Sequence changes in a nanobody designed against a molybdopterin synthase sulfur carrier subunit

The target is the molybdopterin synthase sulfur carrier subunit from Rhodopirellula sp.

Target sequence: MIIEVLLFAAARELTGREAVQVEVEVSTPRQHGTAGTDISASGEGESAGEESAACVRASCIRQALMQQCPELQPLLPSCRIAVDCEYVGPDARVRPGAEVALIPPVSGG

Starting nanobody, numbered sequentially along the chain: QVQLQESGGGLVQAGGSLRLSCAASGNISSILIMGWYRQAPGKEREFVAAILYFGITDYADSVKGRFTISRDNAKNTVYLQMNSLKPEDTAVYYCASGRRRYWGQGTQVTVSS

Here is the predicted structure of the unmutated complex.
Amino acid sequence: MIIEVLLFAAARELTGREAVQVEVEVSTPRQHGTAGTDISASGEGESAGEESAACVRASCIRQALMQQCPELQPLLPSCRIAVDCEYVGPDARVRPGAEVALIPPVSGG
Amino acid sequence: QVQLQESGGGLVQAGGSLRLSCAASGNISSILIMGWYRQAPGKEREFVAAILYFGITDYADSVKGRFTISRDNAKNTVYLQMNSLKPEDTAVYYCASGRRRYWGQGTQVTVSS
């Protein structure tokens, strides 16, 4: 799963890039010890992952950035993630096609 | 689909000022990032400034302290106040949204010495 993450301010400066693409693993349903407990809900709903929204959380995007974009590692712990004009916490579900940005700390001036 | 319309370009003497505007319209309710790029003859289009919906700004080093980006979220409009202009600032200035996803037609800024 490829997610484009827009880089802003210090993140752009640190990498020299305005965006990066990261691959985020989408959980396969409950087989062979694939990560995570599957949805226990009656339906298997759809897409328990991301496309499977449940399997692509903001924390997974941060983790993919940490692993795949080593230049960002020193900055990442201080950054927030925004999705579609909202700051989100680590458990927020991110759909494919959402606009995702990595936002470094705001300096007071 | 997003349409971007720039205005405010022109000819100005070195040390002068210009204010660019860019209005976004079309099938979009909110835009996370809007910004400006510029392209001088024979050069690649380069980043100038960007602003998030939240008001946080980012500038290229070459314009820091001289240019100020702002936005009016209710109008989906972004502005670039360009002060202390130098001949090196001469370029076509392009409004953009989504970083480099949608572009305006560009507006010429010419700074004479």
């Amino acid at each position: 799963m490829i997610i484009e993450v827009l880089l802003f301010a210090a993140a752009r400066e640190l990498t020299g890039r305005e965006a990066v693409q990261v691959e985020v693993e989408v959980s396969t349903p409950r087989q062979h010890g694939t990560a995570g407990t599957d949805i226990s809900a009656s339906g298997e709903g759809e897409s328990a992952g991301e496309e499977s929204a449940a399997c692509v959380r903001a924390s997974c995007i941060r983790q993919a950035l940490m692993q795949q974009c080593p230049e960002l590692q020193p900055l990442l712990p201080s950054c927030r993630i925004a999705v579609d004009c909202e700051y989100v916490g680590p458990d927020a579900r991110v759909r494919p096609g959402a606009e995702v940005a990595l936002i470094p700390p705001v300096s007071g001036g | 689909q997003v349409q971007l319309q720039e205005s405010g370009g022109g000819l100005v003497q070195a040390g002068g000022s210009l204010r660019l505007s860019c209005a976004a319209s079309g099938n979009i309710s909110s835009i996370l990032i809007m910004g400006w790029y510029r392209q001088a003859p024979g050069k690649e289009r380069e980043f100038v400034a960007a602003i998030l919906y939240f008001g946080i700004t980012d500038y290229a080093d070459s314009v820091k302290g001289r240019f100020t980006i702002s936005r009016d979220n209710a109008k989906n409009t972004v502005y670039l106040q360009m002060n202390s202009l130098k001949p090196e600032d001469t370029a076509v200035y392009y409004c953009a949204s989504g970083r480099r996803r949608y572009w305006g037609q560009g507006t010429q800024v010419t700074v004479s010495s």

All structures and binding effects here come from computer prediction, not laboratory measurement.

The nanobody's L32, in CDR1, rests against target C85 and E99, and its F54, in CDR2, against target A82, C85, E86 and Y87. Would L32M/F54M help or hurt the interaction?

Prediction: Help. M32 keeps the leucine's partners and adds target A82 and A101, while M54 retains just C85 and Y87. Flexible methionines may fit better around C85, though neither change can be credited alone. This variant becomes the parent sequence.

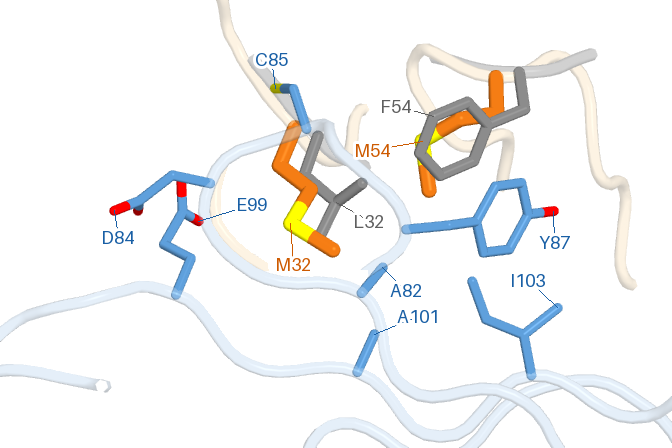
L32M/F54M near target A82, C85, Y87, E99 and A101, with old side chains gray, new ones orange and target residues blue. In every panel, a dashed line is a polar contact in that particular model; the text follows the consensus of the predictions, so the two can differ.

In the parent sequence, I56 contacts target F8 and I103. R99, in CDR3, lies against target F8 and E18 and hydrogen-bonds to the backbone of L7 and E18. How does I56L/R99P stack up against the parent?

Prediction: Far behind it. L56 meets target V106 instead, and P99 touches only target L6. Proline cannot donate hydrogen bonds, and leucine's different branching may suit the F8 patch poorly. The parent is kept.

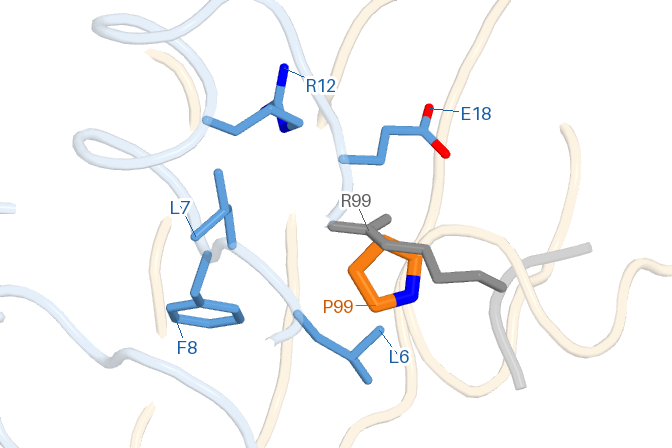
R99P beside target L6, L7, F8, R12 and E18.

The nanobody's T57 has no lasting contact with the target, while R99 reaches target L7, F8 and E18. Is T57L/R99H tolerated without loss of affinity?

Prediction: No, much affinity is lost. L57 also stays clear of the target. H99 contacts target E99 and bonds to its backbone, the nanobody's R100 gains a salt bridge to target E4, and its Y37 lets go of target E18. This suggests a shifted, less favorable pose.

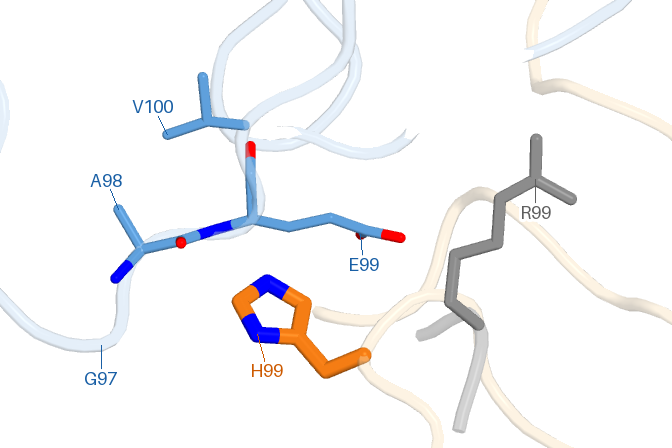
R99H near target G97, A98, E99 and V100, with the old binder laid onto the new pose.

The nanobody's I56 sits against target F8 and I103, and the backbone of its Y59 hydrogen-bonds to target R12. With I56V/Y59E, is binding tightened or loosened?

Prediction: Tightened, by the look of it. V56 keeps both hydrophobic partners, while E59 only grazes target R12 and E13. Valine preserves isoleucine's branching near the backbone, and glutamate might offer some attraction to R12, but the contacts do not explain the gain. This variant is the new parent sequence.

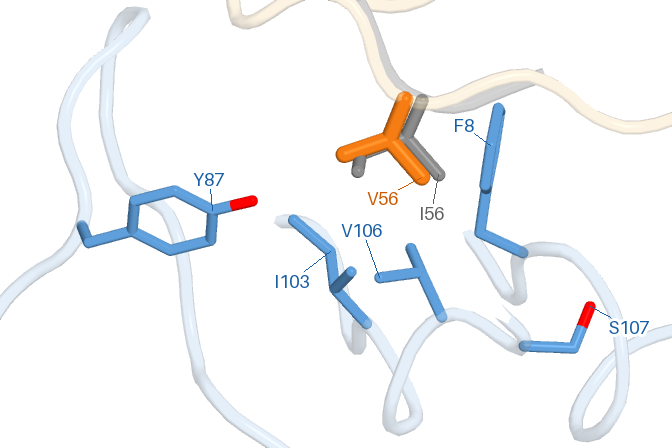
I56V among target F8, Y87, I103 and V106.

In this parent, R99 merely brushes target L6, and R100 forms a salt bridge with target E18. Is R99W/R100E a gain, a loss or neutral for binding?

Prediction: A large loss. W99 spreads over target L6, F8, R12 and E18 and bonds to the E18 backbone, but E100 puts a negative charge beside E18. The nanobody's D58 also loses its hydrogen bond to target A9. Repulsion plausibly outweighs the added packing.

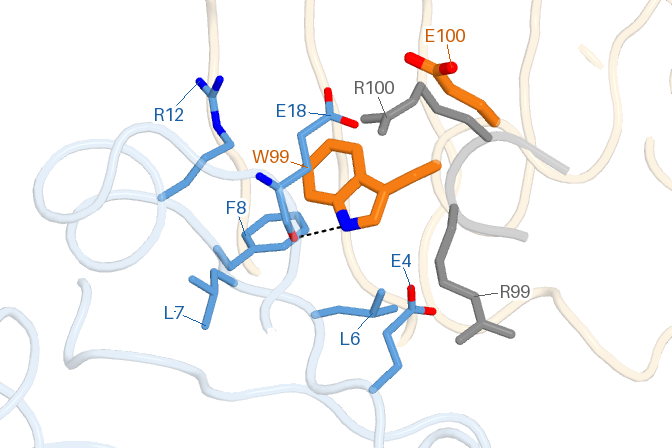
R99W/R100E near target L6, F8, R12 and E18.

The parent's M54 touches target C85 and Y87, and its R100 pairs with target E18. Would M54F/R100G help or hurt?

Prediction: Hurt, and badly. F54 regains target A82 and E86, but G100 has no side chain to reach E18. The nanobody's I33 also leaves target L6, and its V56 leaves target I103. The missing salt bridge and disturbed packing may both contribute.

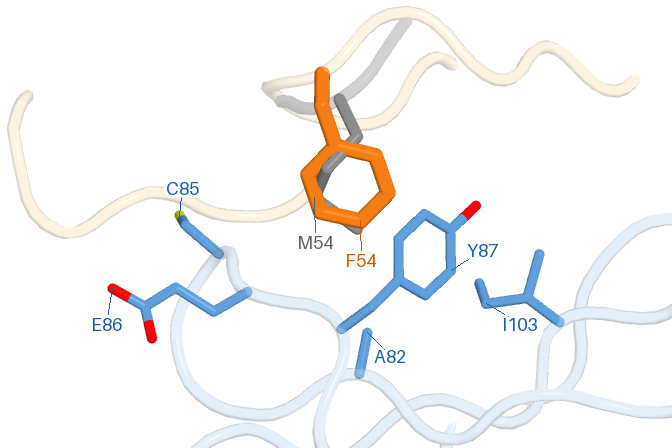
M54F beside target A82, C85, E86, Y87 and I103.

The nanobody's G98 makes no consistent target contact, while M54 lies against target C85 and Y87. Where does M54F/G98K stand relative to the parent?

Prediction: Far behind it. F54 adds target E86, K98 finds no partner, and the nanobody's V56 again loses target I103. The rigid ring may crowd this patch, or CDR3 may need glycine's flexibility.

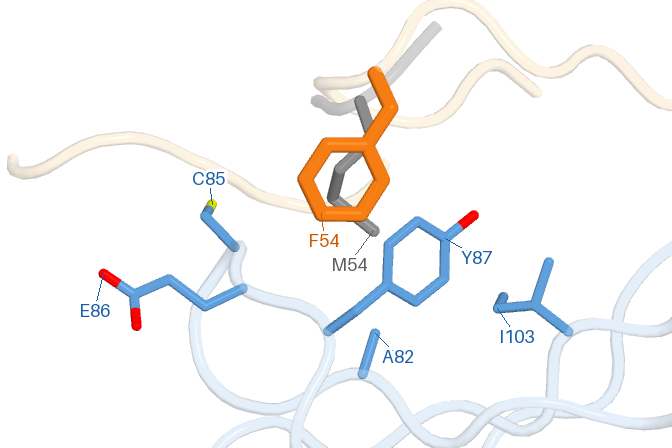
M54F with target A82, C85, E86, Y87 and I103.

In CDR2, L52 covers target F8 and I103, and Y53 leans on target C85. Is L52D/Y53A tolerated without loss of affinity?

Prediction: No, affinity falls sharply. The variant cannot be placed reliably on the target, so its contacts are unknown. Burying a charged aspartate against hydrophobic residues is probably costly, and alanine removes the aromatic ring beside C85.

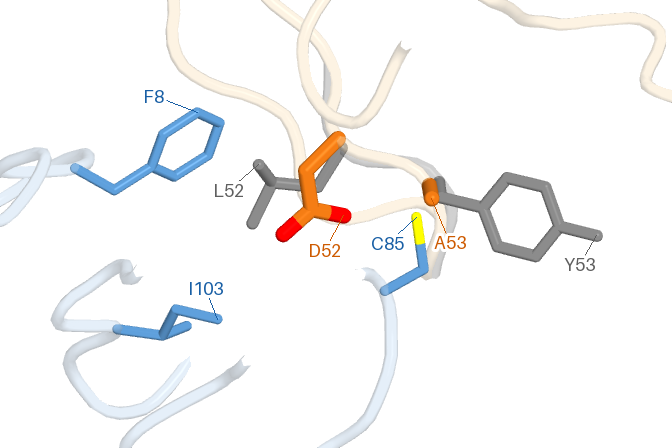
L52D/Y53A near target F8, C85 and I103, with the variant laid onto the earlier design's pose.

The nanobody's small A50 touches target F8, and its R100 is salt-bridged to target E18. Does A50L/R100N tighten or loosen binding?

Prediction: It appears to loosen it greatly. No trustworthy binding arrangement emerges. Leucine may be too large for the space beside F8, and neutral asparagine cannot form a salt bridge.

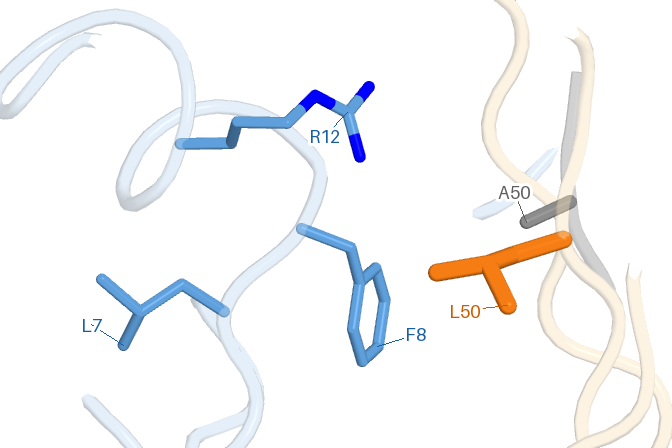
A50L beside target L7, F8 and R12.

The parent's L52 meets target F8 and I103, and its Y53 meets target C85. Does L52N/Y53V count as a gain, a loss or neutral?

Prediction: A large loss, with the position on the target left uncertain. Asparagine is uncharged but still polar, so charge alone is unlikely to explain the earlier result with aspartate. Position 52 probably needs a hydrophobic group, although both variants also remove Y53.

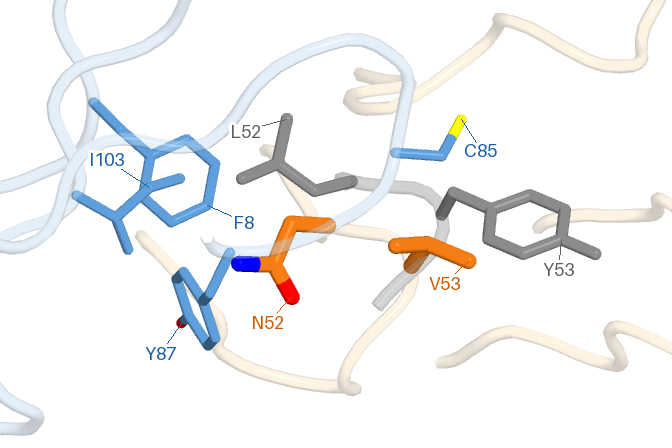
L52N/Y53V near target F8, C85, Y87 and I103.

The nanobody's I51 only skims target F8, while R100 pairs with target E18. Would I51V/R100D help or hurt the interaction?

Prediction: Hurt, considerably. V51 skims F8 as before, D100 makes no stable contact, and the nanobody's V56 slips off target I103. Replacing a positive partner for E18 with a short acid seems the likelier cause.

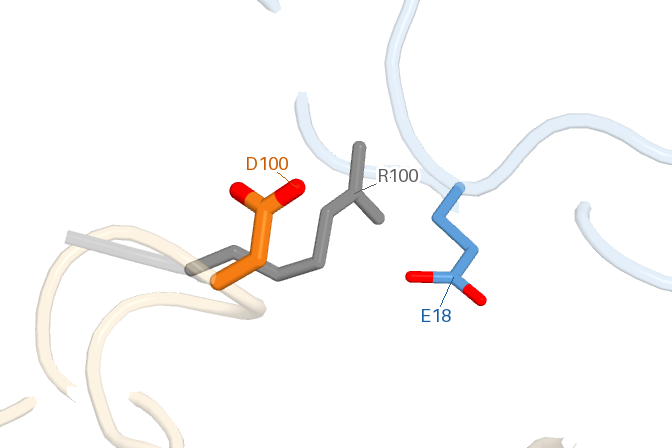
R100D with target E18.

In CDR1, S30 lightly touches target C85, and in CDR3, R100 bridges to target E18. How does S30F/R100K compare with the parent?

Prediction: Far behind it. F30 only grazes target C85 and E99, and K100 keeps the salt bridge, so the contacts leave the drop unexplained. A largely exposed phenylalanine may be unfavorable, or lysine may be a poor substitute for arginine's broad charged group.

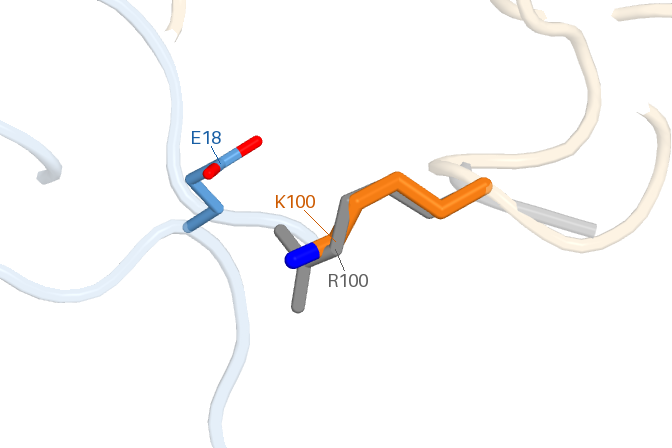
R100K with target E18.

The nanobody's Y53 contacts target C85. Its D58 lies against target F8 and A9, hydrogen-bonds to the A9 backbone and forms a salt bridge with R12, though it is also near the like-charged E13. Is Y53S/D58N tolerated without loss of affinity?

Prediction: No, a great deal is lost, and the complex cannot be modelled with confidence. Asparagine keeps aspartate's shape but lacks the charge that attracts R12, while serine gives up the tyrosine ring. Either could be responsible.

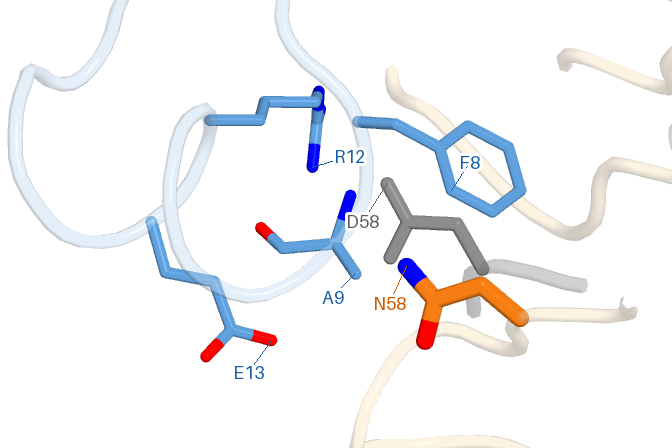
D58N beside target F8, A9, R12 and E13.

The parent's D58 bonds to target A9 and R12, and its R100 to target E18. With D58S/R100L, is binding tightened or loosened?

Prediction: Much loosened, it seems. S58 still touches target F8 and A9, and L100 touches target E18, but both salt bridges and the A9 hydrogen bond disappear. The nanobody's Y37, A50 and V56 lose packing too. Simple contact apparently cannot replace charge pairing, even with the repulsion from target E13 relieved.

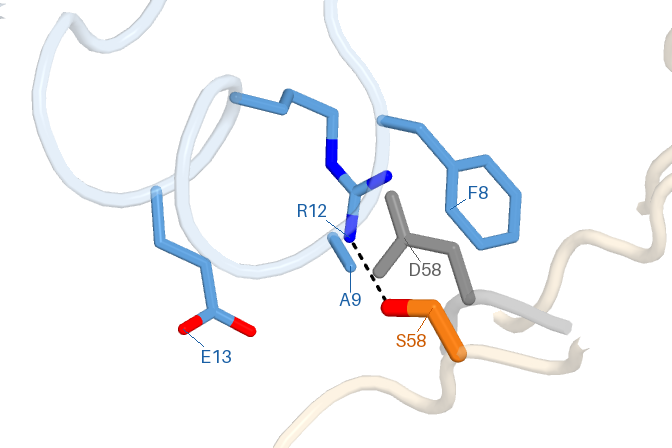
D58S beside target F8, A9, R12 and E13.

The nanobody's I33 rests on target L6 and F8, and its I51 brushes F8. Is I33N/I51V a gain, a loss or neutral?

Prediction: A large loss. N33 retains only L6, and V51 drifts out of contact. Packing shifts elsewhere, with the nanobody's M32 leaving target A82 and its L52 reaching target C85. A polar amide is probably a poor cover for the hydrophobic L6 and F8.

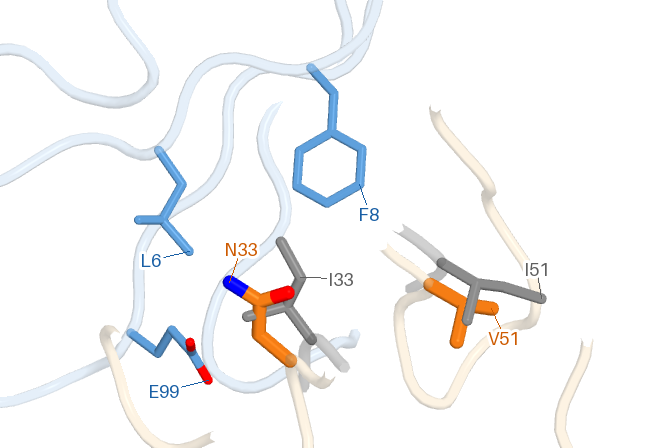
I33N/I51V near target L6, F8 and E99.

The parent's A50 sits against target F8, and its R100 pairs with target E18. Would A50F/R100K help or hurt?

Prediction: Hurt, by a wide margin. F50 still contacts F8, but K100 has no lasting partner here, and the nanobody's Y37 no longer lies snugly against E18. Since lysine made the salt bridge in an earlier variant, the bulky ring may be pushing this side of the interface apart.

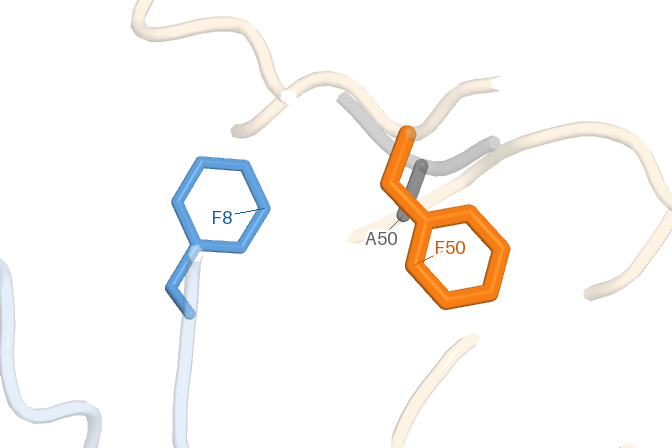
A50F with target F8.

The nanobody's M32 contacts target A82, C85, E99 and A101, and its V56 contacts target F8 and I103. How does M32I/V56A stack up against the parent?

Prediction: Far behind it. I32 loses target A101 but adds V83, D84 and a backbone hydrogen bond to E99. A56 scarcely reaches F8 and misses I103, and the nanobody's Y37 loses its hydrogen bond to target E18. Alanine is probably too short for this patch, though isoleucine may share the blame.

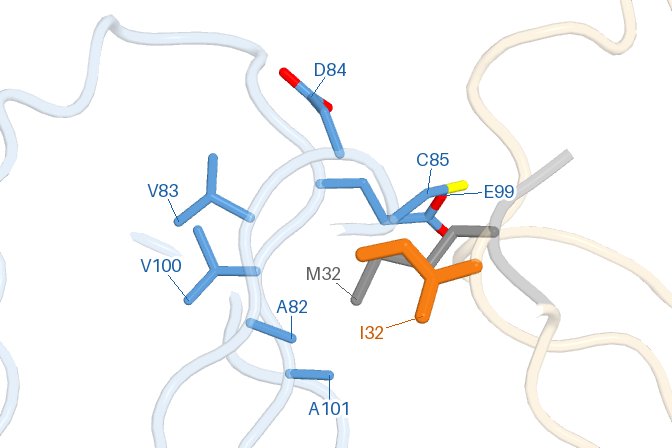
M32I among target A82, V83, D84, C85, E99 and A101.

The best design overall carries L32M/F54M/I56V/Y59E. It is predicted to bind better than the starting nanobody, with moderate confidence in the modelled interface.

Final sequence: QVQLQESGGGLVQAGGSLRLSCAASGNISSIMIMGWYRQAPGKEREFVAAILYMGVTDEADSVKGRFTISRDNAKNTVYLQMNSLKPEDTAVYYCASGRRRYWGQGTQVTVSS

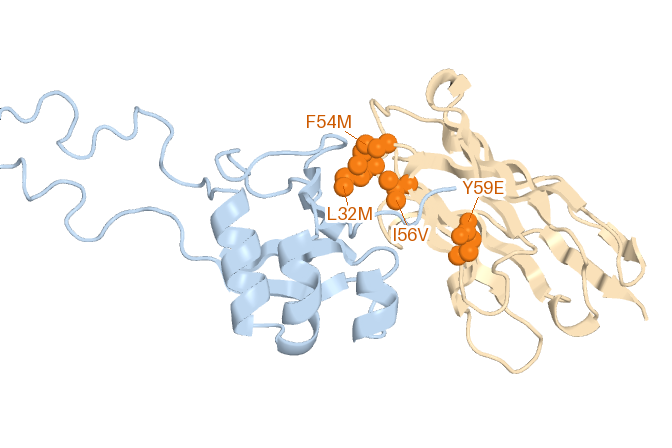
The final complex, with the target pale blue, the nanobody pale orange and side chains that differ from the start as orange spheres.

The predictions favor a binder that covers target L6, F8 and I103 with well-fitting hydrophobic side chains: isoleucine at nanobody position 33, a small alanine at 50, leucine at 52 and valine at 56. Around target A82, C85, Y87 and A101, they favor flexible methionines at 32 and 54, with Y53 retained.

The charged target residues call for complementary partners. The nanobody's D58 pairs with target R12, which its F47 also touches, and its K64 pairs with target E13. Its R100 and Y37 together hold target E18.

The predictions argue against polar residues at 33 or 52, bulk at 50, leucine or alanine at 56, removing the charge at 58, and replacing R100, even with lysine. Because every variant pairs two changes, these preferences for individual positions remain inferences.